Student: The target is a DinB family protein from Cytophagales, possibly a single domain of it. Where does our nanobody sit on it?

Target: MSIHQSALRLLDQLEETIAQLGPNNFSQAIPTLSNATIGQHVRHTLEFFLCLIASSKTSEVNYDNRLHDKTMENDLQLALRTIHDIRAFLKNQREDFPLLLEANYAIDEDELIQIPSSYHRELAYNIEHAIHHMALIKVGVKIAFPHVELPVHFGVASSTVRFQQQQA

Starting nanobody: QLQLVESGGGLVQAGGSLRLSCTASGRIFFMGWFRQGPGKEREFVARIYWNVGNTYYADSVKGRFTISRDNAKNTLYLQMNSLKSEDTAVYYCAAQPSPDSFSFEDNLSWGKGTRVTVSS

Tutor: It is modelled against a mostly helical surface and the neighbouring loops. All the structures, and every call on whether binding rises or falls, come from computation and have not been checked by experiment.

Student: How does the first mutant, with p.Tyr49Ser in the binder, compare with the start?

Tutor: It is a poorer predicted binder. Tyr49 rests against the target's Ala19 and Gln20, and with serine the binder cannot be placed reliably. The small side chain probably cannot cover what the ring does. The start remains the running best.

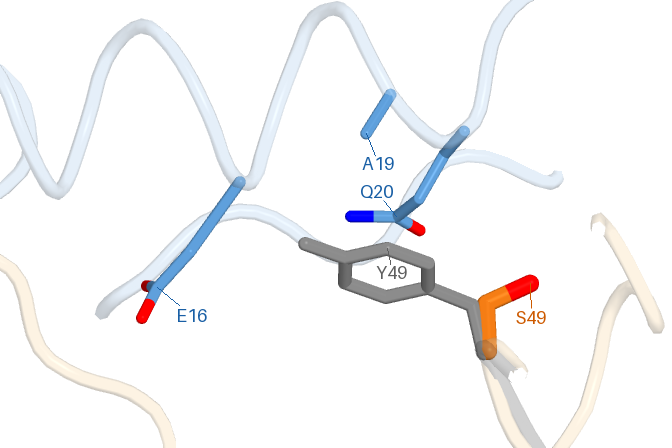
The p.Tyr49Ser swap on the earlier pose, with the old side chain gray, the new one orange and target Glu16, Ala19 and Gln20 blue. Each close-up shows one of several predicted models, with close polar atoms joined by dashes; the text goes by what most predictions agree on, which may be fewer bonds.

Student: What about p.Asn51Lys?

Tutor: That gives a far better predicted binder, which becomes the running best. Asn51 only grazes target Glu149, and Lys51 only grazes His147, so direct contacts don't explain the gain. Elsewhere, binder Tyr49 gains packing and a hydrogen bond with target Glu15, and the backbone of binder Thr55 bonds to target Gln77. Binder Phe29 and Tyr56 leave target Glu149 and Ala19, respectively. The interface may be settling differently.

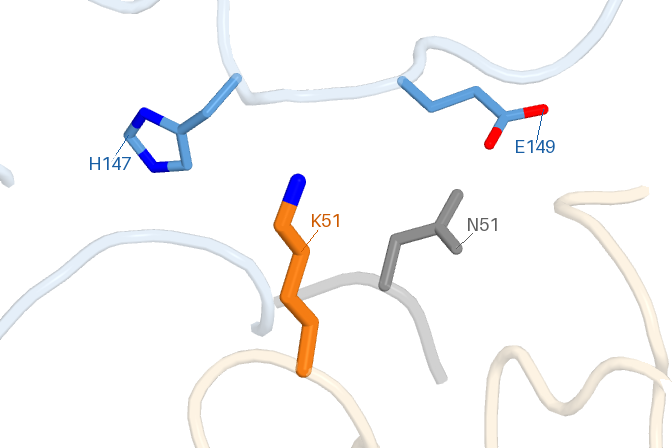
The p.Asn51Lys swap beside target His147 and Glu149.

Student: And adding p.Asn54Val with p.Asp106Ser?

Tutor: This mutant is a better predicted binder, and both swaps carry forward. Asn54 hydrogen-bonds to the target backbone at Ala19 and Leu21. Valine gives up those bonds, still touches Ala19 and reaches Leu76, plausibly a good nonpolar match. Binder position 106 has no stable contact before or after, but neither swap is tested alone, so the credit stays with the pair.

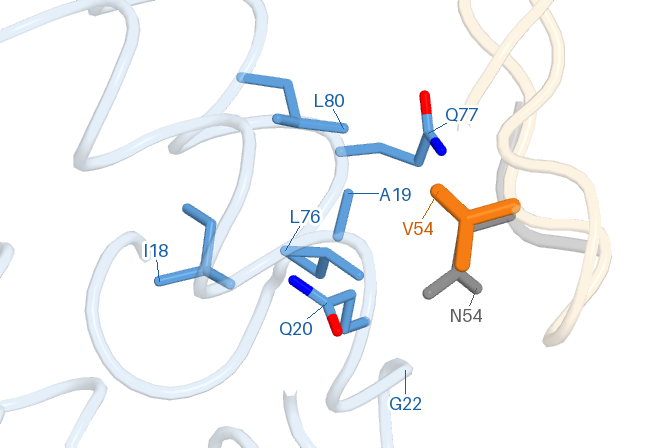
The p.Asn54Val swap among target residues including Ala19 and Leu76.

Student: What happens with p.Val52Ala and p.Glu105Arg?

Tutor: Predicted binding is about the same, so the running best stands. Either side chain at 52 lies against target Gln20. Position 105 trades a salt bridge with target Lys91 for bridges with Glu15 and Glu16, while binder Phe104 loses its packing on those glutamates. The gains and losses may cancel.

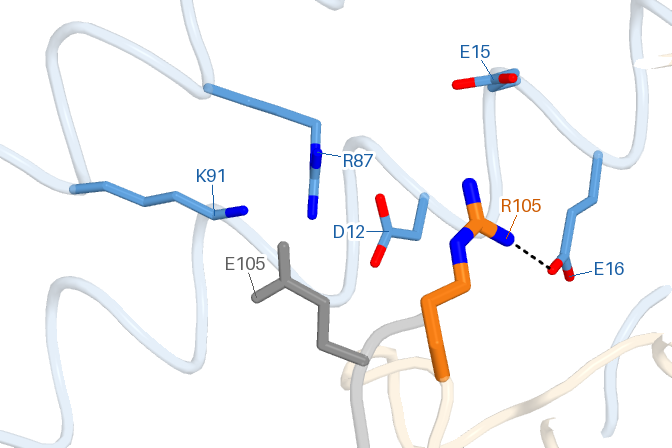
The p.Glu105Arg swap with target Glu15, Glu16 and Lys91.

Student: How does p.Phe104Asp fare?

Tutor: It makes a comparable predicted binder and isn't adopted here. Phe104 lies across target Asp12, Glu15 and Glu16, with its backbone hydrogen-bonded to Asp12. Aspartate holds no lasting contact, and the bridge from binder Glu105 to target Lys91 also disappears. Those contacts seem to add little overall.

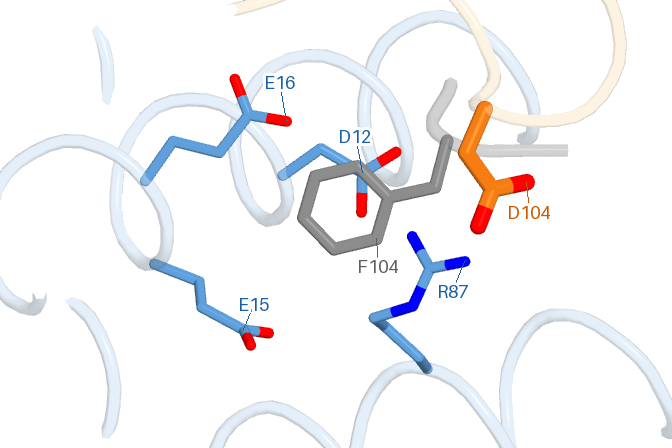
The p.Phe104Asp swap near target Asp12, Glu15, Glu16 and Arg87.

Student: Suppose p.Phe29Arg comes with p.Tyr56His?

Tutor: The result is a far poorer predicted binder, with no trustworthy pose. In the running best, Phe29 covers target Glu16 and Gln20, while Tyr56 nestles against Leu80, Arg81 and His84. Flexible arginine and the smaller histidine may fit those surfaces badly, though their effects can't be separated.

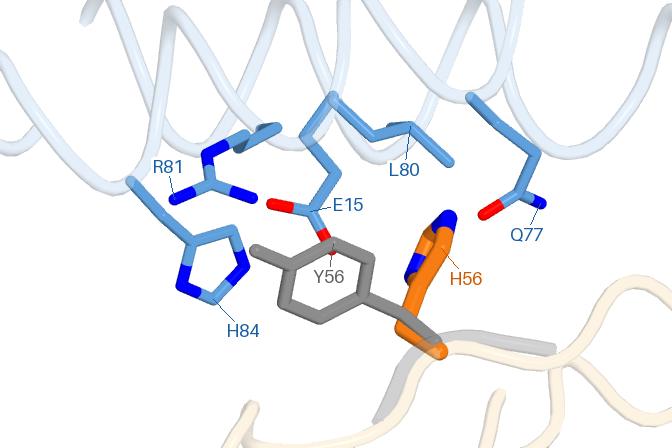
The p.Tyr56His swap on the earlier pose, near target Leu80, Arg81 and His84.

Student: What of p.Tyr49His together with p.Tyr56Gln?

Tutor: This too is a far poorer predicted binder, and its placement is uncertain. Tyr49 hydrogen-bonds to target Glu15 and leans on Glu15 and Ala19. Histidine has a shorter reach, and glutamine at 56 offers no ring to the patch around target Leu80. Either loss could matter.

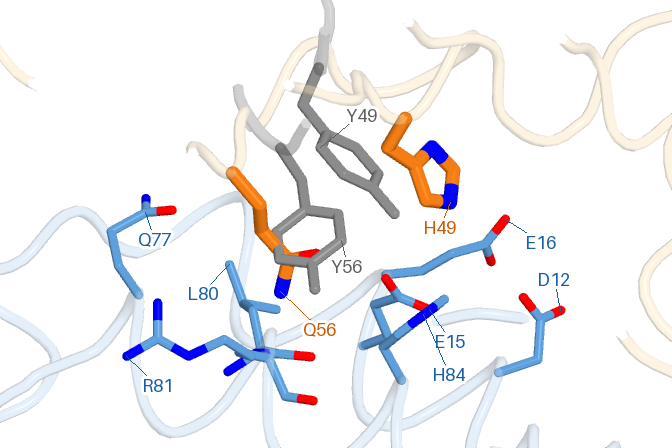
The p.Tyr49His and p.Tyr56Gln swaps with target Glu15, Leu80, Arg81 and His84.

Student: And p.Arg47Asn plus p.Ser101Tyr?

Tutor: They yield a far poorer predicted binder. Arg47 forms a salt bridge with target Glu15, while Ser101 hydrogen-bonds with target Gln13 and Val152 and touches His153. The mutant has no dependable pose, so I can only infer that losing the charge, crowding the serine's space, or both, does the harm.

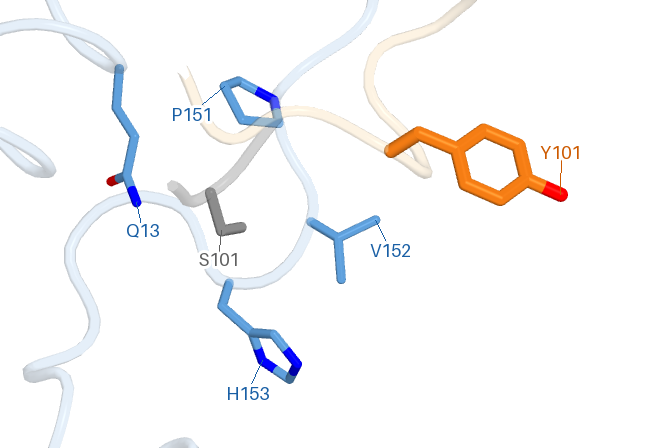
The p.Ser101Tyr swap on the earlier pose, beside target Gln13, Val152 and His153.

Student: What does p.Tyr56Asn do alone?

Tutor: That single swap makes a far poorer predicted binder. The tyrosine's packing against target Leu80, Arg81 and His84 gives way to glancing contact with Glu15, Gln77 and Leu80. New packing between binder Ser101 and target Val152 doesn't compensate. This isolates position 56 and suggests that its broad aromatic face matters.

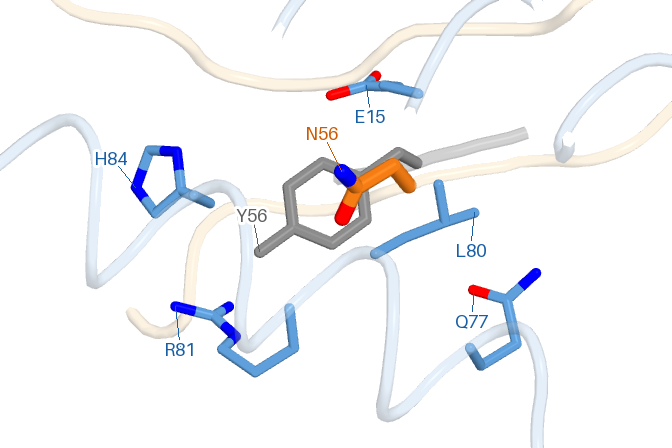
The p.Tyr56Asn swap with target Gln77, Leu80, Arg81 and His84.

Student: How about p.Arg27Asn and p.Phe102Glu?

Tutor: The mutant is a far poorer predicted binder and cannot be positioned with confidence. Asparagine cannot replace Arg27's salt bridge to target Glu149. Phe102 only brushes target Arg9 and Asp12, but a glutamate there might be repelled by Asp12. Either swap could be responsible.

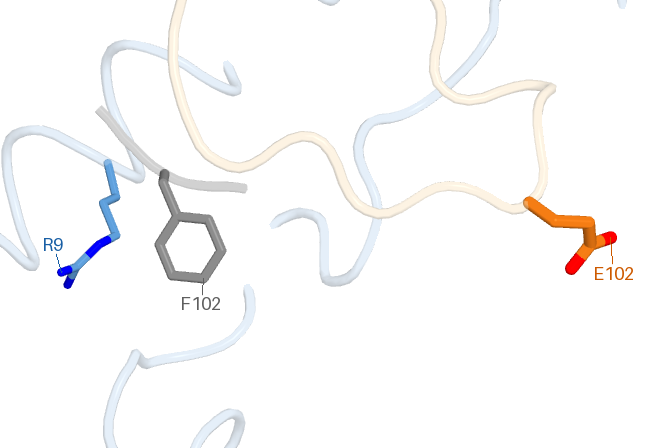
The p.Phe102Glu swap on the earlier pose, near target Arg9.

Student: What comes of p.Asp100Ser?

Tutor: As a predicted binder it is level with the running best, which stays in place. The backbone hydrogen bond to target Glu16 persists, and serine adds one through its side chain. Removing a negative charge beside a glutamate looks helpful, yet brings no clear gain here.

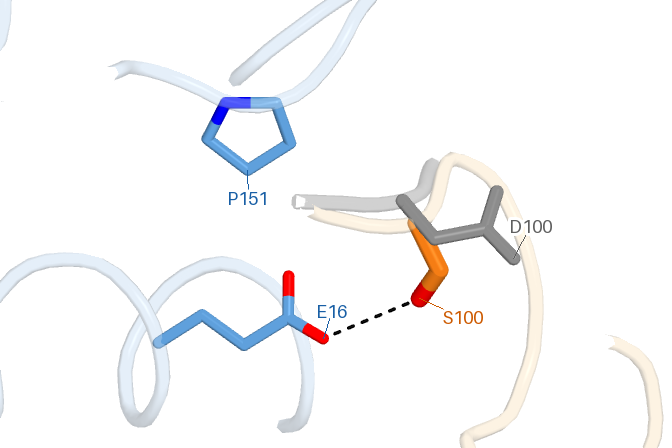
The p.Asp100Ser swap beside target Glu16 and Pro151.

Student: And p.Arg47His with p.Ser101Leu?

Tutor: A far poorer predicted binder results, with no settled pose. Histidine is shorter than arginine and mostly neutral, so probably a weak partner for target Glu15. Leucine adds bulk and removes the hydroxyl that bonds to the backbone of target Val152. These positions again change together, so the cause stays open.

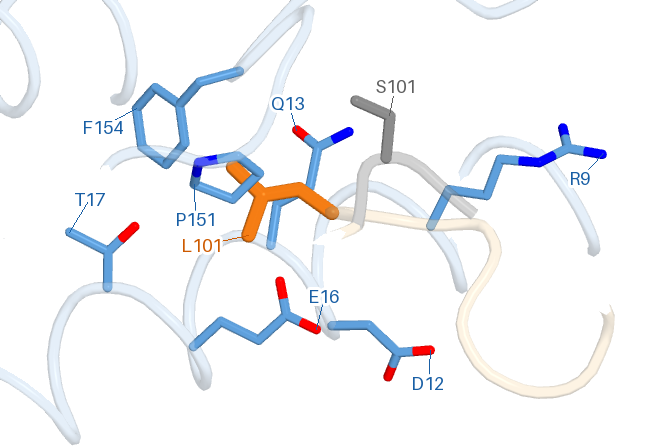
The p.Ser101Leu swap on the earlier pose, among target Asp12, Gln13, Glu16 and Pro151.

Student: Where do p.Tyr49Lys and p.Tyr56Thr lead?

Tutor: To a far poorer predicted binder whose position is unresolved. Lysine could in principle pair with target Glu15, but neither replacement has the flat ring that the tyrosines lay against the target's helices. Lost packing is a likely explanation.

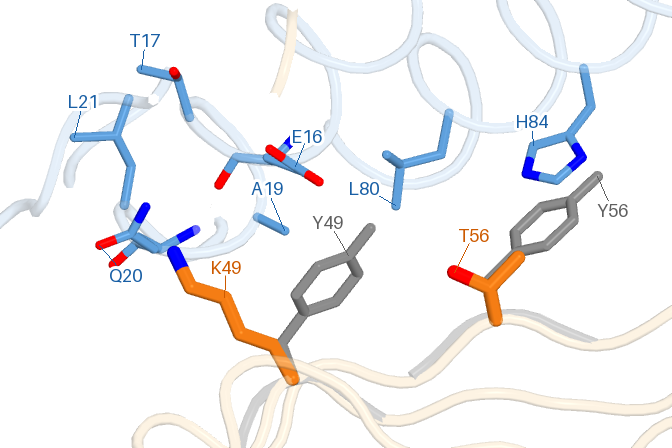
The p.Tyr49Lys and p.Tyr56Thr swaps on the earlier pose, with target Ala19, Leu80 and His84.

Student: What about p.Val54Tyr with p.Phe104Asp?

Tutor: That pair makes a far poorer predicted binder, lacking a reliable pose. Since p.Phe104Asp alone changes little, suspicion falls on Tyr54, which may be too large for valine's spot against target Ala19 and Leu76.

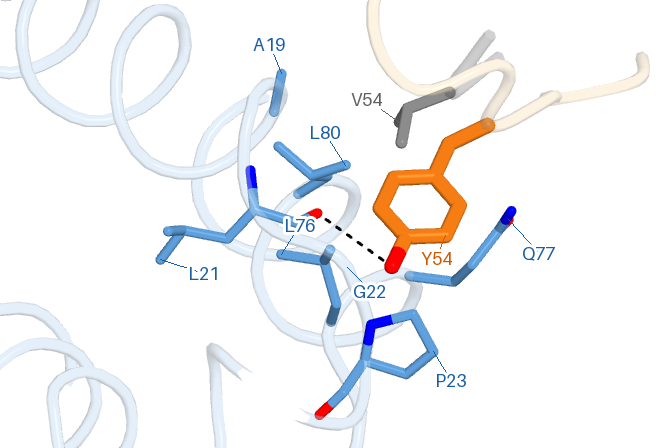
The p.Val54Tyr swap among target Ala19, Leu76 and Leu80.

Student: And combining p.Asp100Ser with p.Phe104Asp?

Tutor: Together they give a better predicted binder and a new running best, although each alone makes little difference. Position 100 goes from a backbone hydrogen bond with target Glu16 to a faint touch. Asp104 gives up the phenylalanine's contacts, and binder Glu105 loses its bridge to target Lys91. Those losses don't explain the gain. The loop may rearrange favorably, since binder Ser101, Phe102 and Ser103 now all hydrogen-bond to target Asp12.

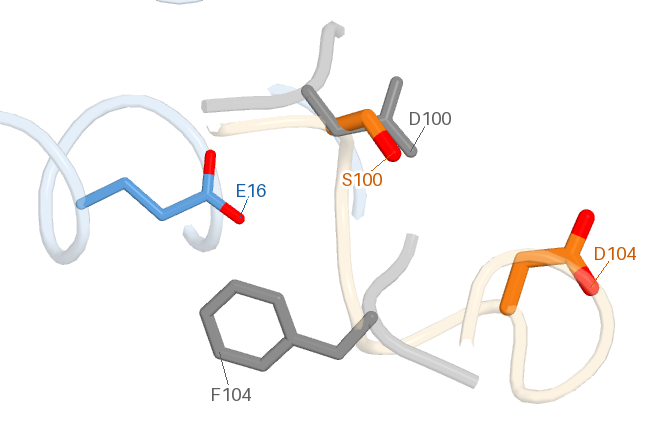
The p.Asp100Ser and p.Phe104Asp swaps with target Glu16, the old binder laid onto the new pose.

Student: Which design ranks highest overall?

Tutor: That one, a far better predicted binder than the start, with a confidently modelled interface. It carries p.Asn51Lys, p.Asn54Val, p.Asp100Ser, p.Phe104Asp and p.Asp106Ser.

Its sequence is: QLQLVESGGGLVQAGGSLRLSCTASGRIFFMGWFRQGPGKEREFVARIYWKVGVTYYADSVKGRFTISRDNAKNTLYLQMNSLKSEDTAVYYCAAQPSPSSFSDESNLSWGKGTRVTVSS

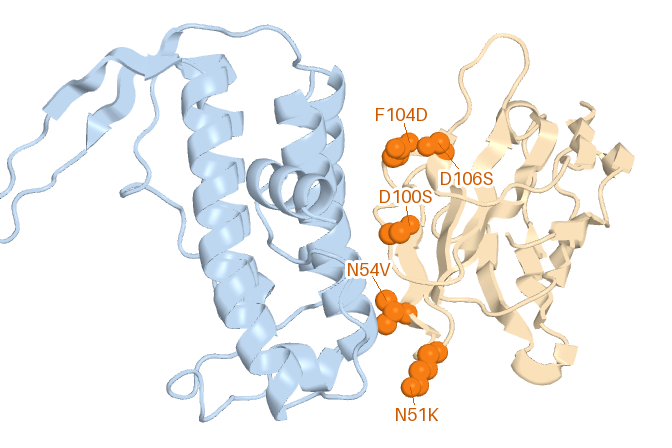
The whole final complex, with the target pale blue, the binder pale orange and side chains that differ from the start as orange spheres.

Student: So what does this target want from a binder?

Tutor: The predictions most clearly favor two tyrosines: Tyr56 against target Leu80, Arg81 and His84, and Tyr49 against Glu15 and Ala19. They also favor lysine at 51, for unclear reasons. On evidence from paired swaps, they favor a compact nonpolar residue at 54, Phe29 over target Glu16 and Gln20, and arginines at 27 and 47 facing target Glu149 and Glu15.

In the binder's long loop, they favor Ser100 and Asp104 together, with small polar residues at 101 and 103 flanking Phe102 near target Asp12. They argue against replacing the tyrosine rings and, less certainly, against removing those arginines, putting an acid at 102, or adding bulk at 54 or 101.